Side-chain substitutions in a minibinder against a bacterial DUF4062 domain-containing protein

Target sequence: MASLRVFVSSTCYDLSIIRSQIRSFIFSMGYEPIMSDYNDILYDPRIHTHTSCIEEVNTCDLIILVVGSRFGGKAIPEAISKIDFENISEKSKNIESLKKKENISVTQLEILKAVEIDIPIFTFIDNRLYNDHELYEKNKGKLLKIGKKEEIQDLINLIDFPSIDKPETAKFIFEFINFFKTSN

Starting binder, 63 residues: MSDRTWRYLGDGPFFKVPYSSSDSSSPPSDDERRRRRRMLRLGRRLFEYLNSEEFLDDLRRRR

Predicted complex (target, then binder):
């Protein structure tokens, strides 16, 4: 019976202990974890590491996403070019929240690749972040209702979201969470 | 720092797991059904583990 190859997608630095525990758990189930910070990825020295990570998703049977307090490393244009956005648009109606390529993280690209190749995505989110996302959506909705559409980002930046490391990244993290909500 | 608990996103504790890349006119093979069950079991057990007292205690000790 072929072992499942399980890509683990999360920010690495702030979640290193959790990543270690998830890795051990996947091994205990008899499956193969694929993680960028554990030398599971064969890097081609002729291409950027972001691109190598994206290409490794092609070899995986499923992806596990853990969403925490950080946006992560900003993806380089070469890595973004490996994503077939038109193909993904056929498979997900929520892609519009991520199509603006100017602020896409490597973690987001890994997920977009998983959508492109049509493999399962198991997404786990910190409960504090989930609660802050609800606050973000409620305030965004209020601002839209009173016609403050152009000022949403500036006004939301006044809200302290304790689950977010850098306030300027809150919008990008919360819109990434919107990608997975079924009420799309 | 508060204790972390985790939540599934999307369709709740179950993520949609495709049987195959083909259209829905073909029934899934026994191998595809077994693969789907293995993937769903992994997701469910990981969710239980991430919220287990053992995991949370280990996380607190390793700080």
């Amino acid at each position: 019976m072929a072992s499942l190859r399980v890509f683990v997608s999360s920010t690495c630095y702030d979640l290193s202990i959790i990543r270690s525990q998830i890795r051990s758990f996947i091994f205990s189930m008899g499956y193969e974890p694929i993680m960028s910070d554990y030398n599971d990825i064969l890097y081609d020295p002729r291409i950027h590491t972001h691109t190598s990570c994206i290409e490794e998703v092609n070899t995986c049977d499923l992806i596990i996403l853990v969403v925490g307090s950080r946006f992560g490393g900003k993806a380089i244009p070469e890595a973004i070019s490996k994503i077939d956005f038109e193909n993904i648009s056929e498979k997900s109606k929520n892609i519009e929240s991520l199509k603006k390529k100017e602020n896409i993280s490597v973690t987001q690209l890994e997920i977009l690749k998983a959508v492109e190749i049509d493999i399962p995505i198991f997404t786990f989110i910190d409960n504090r972040l989930y609660n802050d996302h609800e606050l973000y959506e409620k305030n965004k909705g209020k601002l839209l209702k009173i016609g403050k559409k152009e000022e949403i980002q500036d006004l939301i930046n006044l809200i302290d979201f304790p689950s977010i490391d850098k306030p300027e990244t809150a919008k990008f993290i919360f819109e990434f969470i919107n990608f997975f909500k079924t009420s799309n | 720092m508060s204790d972390r608990t985790w939540r599934y996103l999307g369709d709740g504790p179950f993520f949609k797991v495709p049987y195959s890349s083909s259209d829905s006119s073909s029934p899934p093979s026994d191998d595809e059904r077994r693969r789907r069950r293995r993937m769903l079991r992994l997701g469910r057990r990981l969710f239980e583990y991430l919220n287990s007292e053992e995991f949370l205690d280990d996380l607190r000790r390793r700080r």

The site on this DUF4062 protein combined a strand running from I121 to D126, a helical face carrying I17, I18, Q21, I22, F25 and M29, and hydrophobic strand residues such as V6, L62 and I64. The starting binder paired its own strand with the target's and laid its first helix across the hydrophobic surface, while its second helix reached target I17, I18 and Q21. All structures and binding effects described here came from computation, not from measurement. Each trial made one substitution in the running best, initially the starting binder.

Trial 1 was M39E, and computed binding went down sharply. M39, in the binder's first helix, had rested against target L4, D61 and P120. The glutamate variant had no reliable pose, so its contacts could not be read. Putting a negative charge between nonpolar side chains and beside an aspartate was probably costly. The binder kept M39.

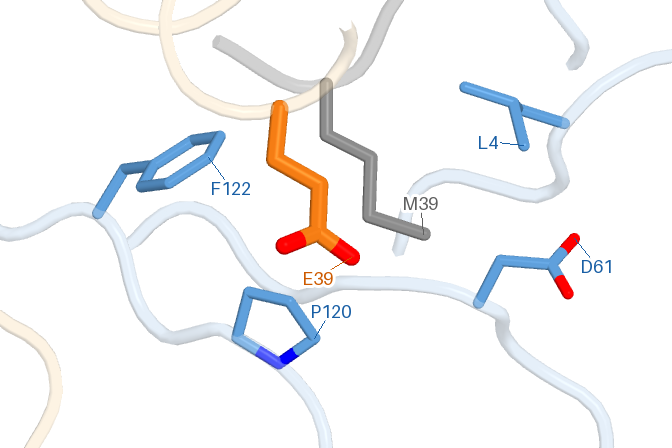
M39E beside target L4, D61, P120 and F122, with the old side chain in gray, the new one in orange and target residues in blue. Dashes in these pictures mark polar contacts in a single prediction; only those that persist from model to model count as bonds in the text.

Trial 2, D11P, gave a better predicted binder. The aspartate, in the loop after the binder's strand, had made no consistent contact, whereas proline sat against target F122. Binder G10 gained a backbone hydrogen bond to target T123, and binder M39 also reached F122. In exchange, binder L9 lost target Y130 and F180, and binder F15 lost F122. Proline restricts the backbone and offers a nonpolar ring, so it may have both steadied the strand's end and suited the aromatic neighbor. This became the running best.

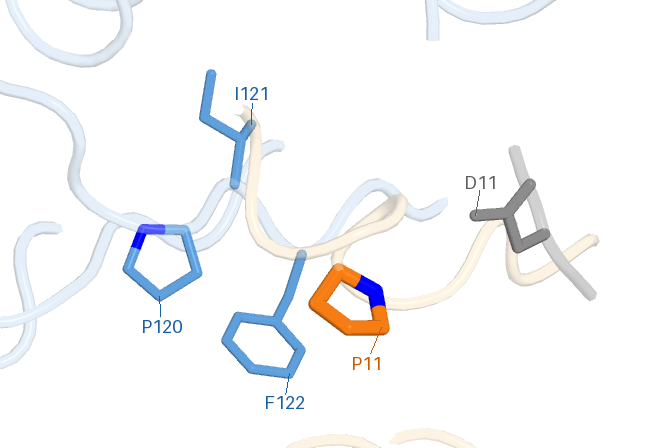
D11P near target P120, I121 and F122, with the old binder superimposed on the new pose.

With L59D in trial 3, computed binding stayed about level. The leucine in the binder's second helix had touched target I17, and aspartate found no lasting partner. That hydrophobic contact apparently contributed little. The substitution was not kept.

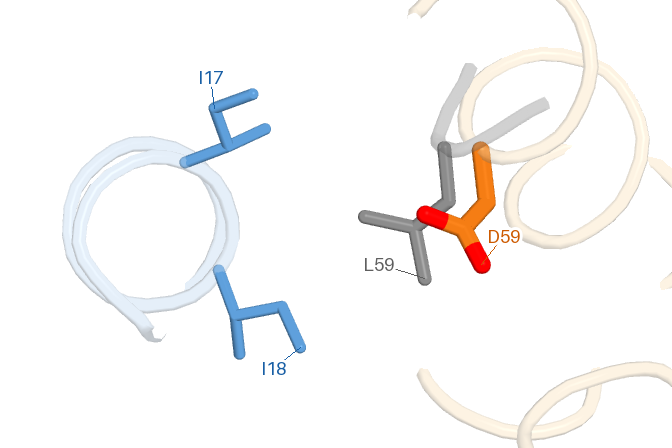
L59D with target I17 and I18.

R38M, in trial 4, also made little difference to predicted binding. The arginine in the binder's first helix had lain against target M1, L4 and Y31, hydrogen bonding to Y31 and the backbone of A2. Methionine retained only the packing on L4 and Y31, and binder R35 stopped packing against target D61. The hydrogen bonds seemed dispensable, perhaps because water competes well for exposed polar groups. R38 stayed.

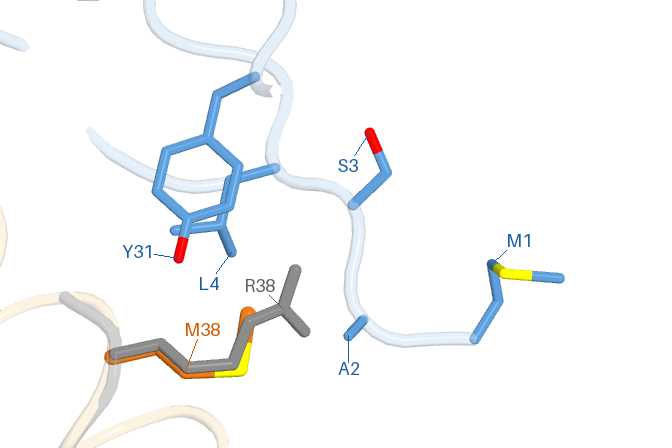
R38M with target M1, A2, S3, L4 and Y31.

Trial 5 tested L42R, a far poorer predicted binder. From the binder's first helix, leucine had nestled among target V6, F25, M29 and Y31. No trustworthy placement emerged with arginine. The likely reason was that this largely nonpolar pocket offered neither room for the longer side chain nor compensation for burying its charge. L42 was retained.

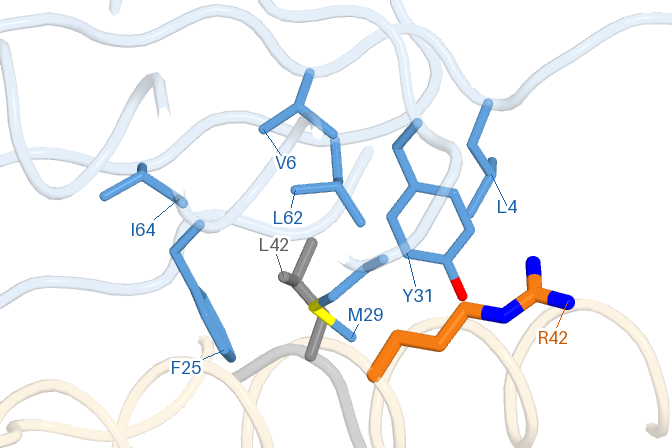
L42R among target L4, V6, F25, M29, Y31, L62 and I64.

In trial 6, F14W left computed binding essentially unchanged. The binder's loop phenylalanine had no regular partner. The larger tryptophan reached target V115 and I121, and binder L9 regained target F180. Why the added packing brought no benefit was unclear, and the substitution was dropped.

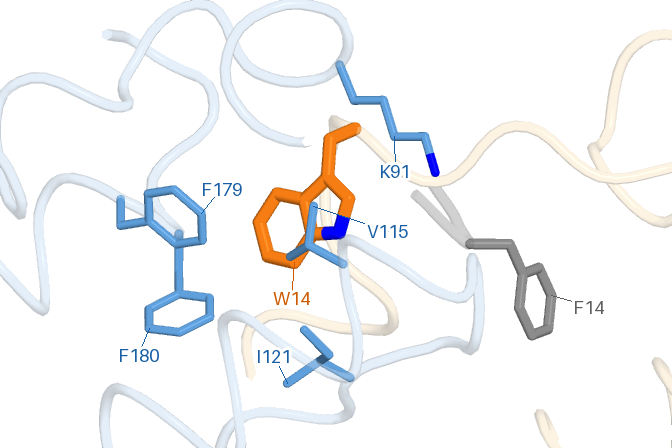
F14W near target K91, V115, I121, F179 and F180, with the old binder overlaid on the new pose.

Trial 7 introduced F55I, and predicted binding held roughly steady. Phenylalanine in the binder's second helix had covered target I18 and Q21, while the smaller isoleucine touched only Q21. Elsewhere, binder W6 picked up target L15, binder D58 hydrogen bonded to Q21, and binder R38 lost target L4. These shifts may have offset one another. F55 remained.

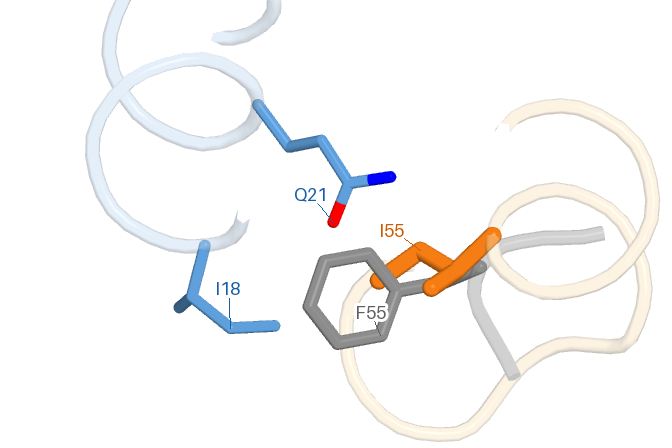
F55I beside target I18 and Q21.

Trial 8 was R4I, and computed binding went up. Arginine, in the loop just before the binder's strand, had formed a salt bridge with target D126. Isoleucine simply packed against that residue. Binder D58 and the backbone of binder F55 gained hydrogen bonds to target Q21, while binder R38 lost target L4. The local contacts did not readily explain the gain. One possibility was that an exposed salt bridge was worth little, while a beta-branched residue favored an extended backbone leading into the strand. The running best now carried R4I/D11P.

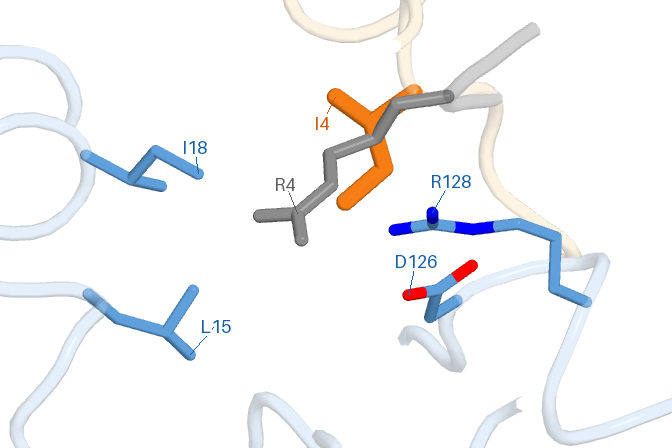
R4I with target L15, I18, D126 and R128.

L46K, in trial 9, sent computed binding steeply down. This leucine in the binder's first helix had fitted against target F25, I64 and F124, and the lysine variant could not be placed with confidence. Those hydrophobic neighbors presumably gave a charged amine nothing to replace its surrounding water. The running best kept L46.

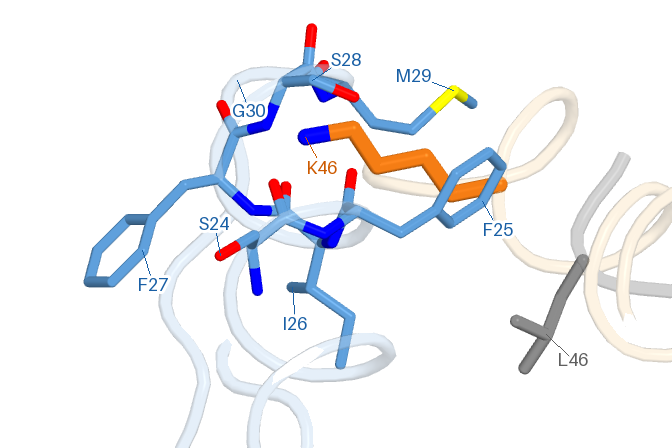
L46K near target S24 through G30, including F25 and M29, with the variant superimposed on the earlier design's pose.

Trial 10, Y49R, produced a poorer predicted binder. Tyrosine in the binder's first helix had spanned target Q21 and F25, but arginine held only F25. The backbone hydrogen bond from binder F55 to Q21 disappeared, as did the contact of binder I4 with target D126, although binder P13 gained target S183. The broad aromatic ring probably covered this patch better than a flexible, charged side chain could. Y49 stayed.

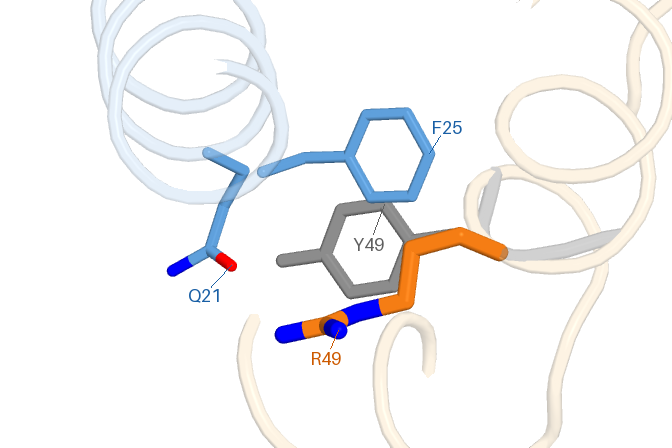
Y49R against target Q21 and F25.

For L40I, in trial 11, computed binding hardly moved. Leucine in the binder's first helix had only grazed target F122, and isoleucine did the same. Exchanging similar side chains at so marginal a contact apparently mattered little, and it was not carried forward.

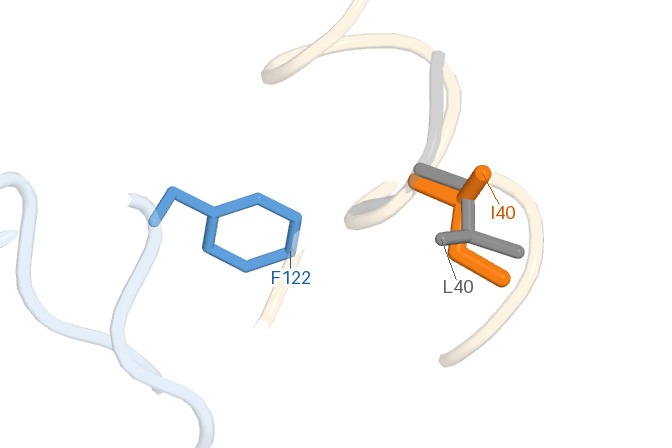
L40I next to target F122.

Trial 12 tried L40F, which yielded a comparable predicted binder. Unlike the leucine, phenylalanine made solid contact with target F122. Binder P13 also gained target F180, and binder F15 gained target D118 and I119. Pairing aromatic rings can be favorable, but the added contacts did not account for the flat result. L40 remained.

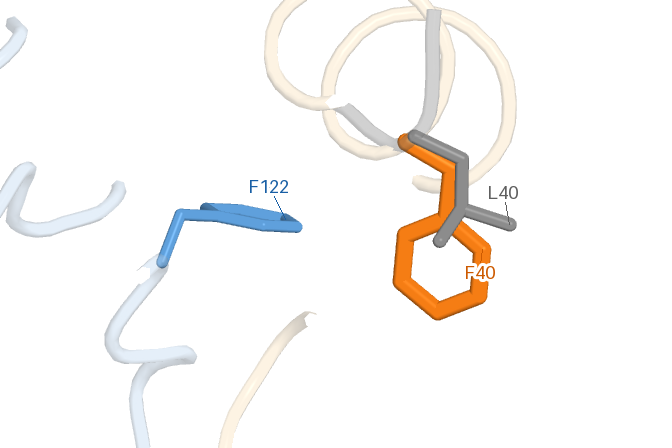
L40F next to target F122.

In trial 13, Y49K lowered computed binding. Like arginine, lysine kept target F25 but gave up the tyrosine's contact with target Q21. The F55 backbone hydrogen bond and the I4 packing were again lost from the binder, along with a hydrogen bond from binder R62 to target S20. Both replacements suggested that a long, positively charged side chain was a poor stand-in for the ring, so Y49 was kept.

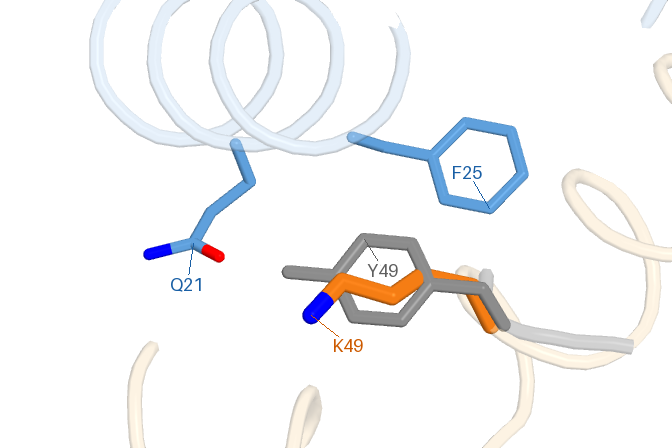
Y49K against target Q21 and F25.

Trial 14 was L59Y, with no appreciable change in predicted binding. Tyrosine extended the leucine's contact with target I17 to include I18, and binder L9 gained target K181. Since aspartate had been equally neutral, this position appeared tolerant of both size and polarity. The substitution was set aside.

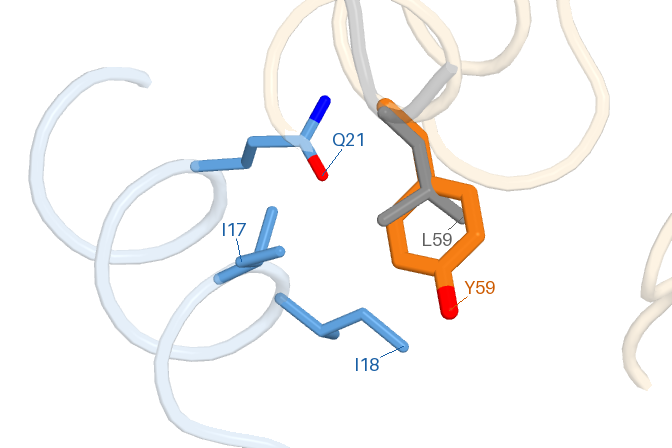
L59Y with target I17, I18 and Q21.

K16R, in trial 15, left computed binding much as it was. Neither side chain at this binder loop position engaged the target consistently, though binder R38 regained target L4. The swap preserved the charge at a position with no partner, which probably explained the result. It was not adopted.

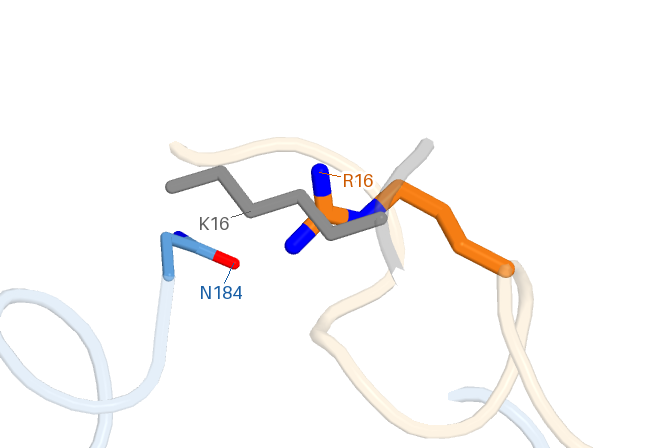
K16R near target N184, with the old binder superimposed on the new pose.

The best design overall was R4I/D11P, a far better predicted binder than the start, with a confidently modelled interface.

Final binder sequence: MSDITWRYLGPGPFFKVPYSSSDSSSPPSDDERRRRRRMLRLGRRLFEYLNSEEFLDDLRRRR

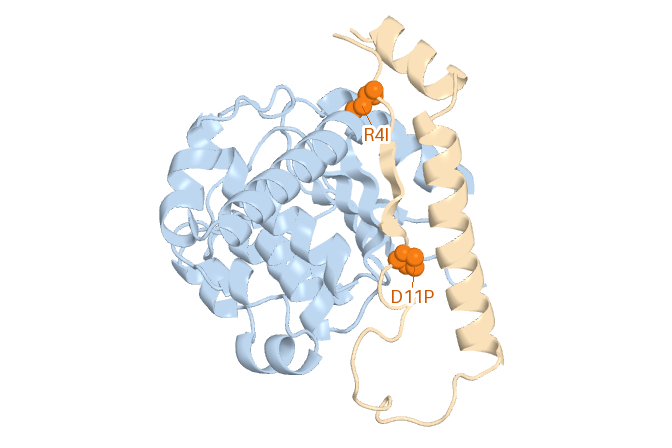
The whole final complex, with the target in pale blue, the binder in pale orange and the substituted side chains, I4 and P11, as orange spheres.

The predictions favored a binder that paired with the target's strand and covered the adjoining hydrophobic surface. In the final model, binder T5, R7, L9, G10 and P11 made backbone hydrogen bonds along target I121 to N127, with binder W6 and Y8 against target F124, although most of these positions were never varied. Flanking the binder's strand, isoleucine was preferred to arginine at position 4, and proline to aspartate at 11.

On the binder's first helix, the predictions favored nonpolar M39, L42 and L46 facing target L4, V6, F25, I64 and F124, and aromatic Y49 over target Q21 and F25. Charge was the thing to avoid at these positions, especially 39, 42 and 46. Binder positions 14, 16, 38, 40, 55 and 59 tolerated the substitutions tried, and extra contacts there did not improve predicted binding.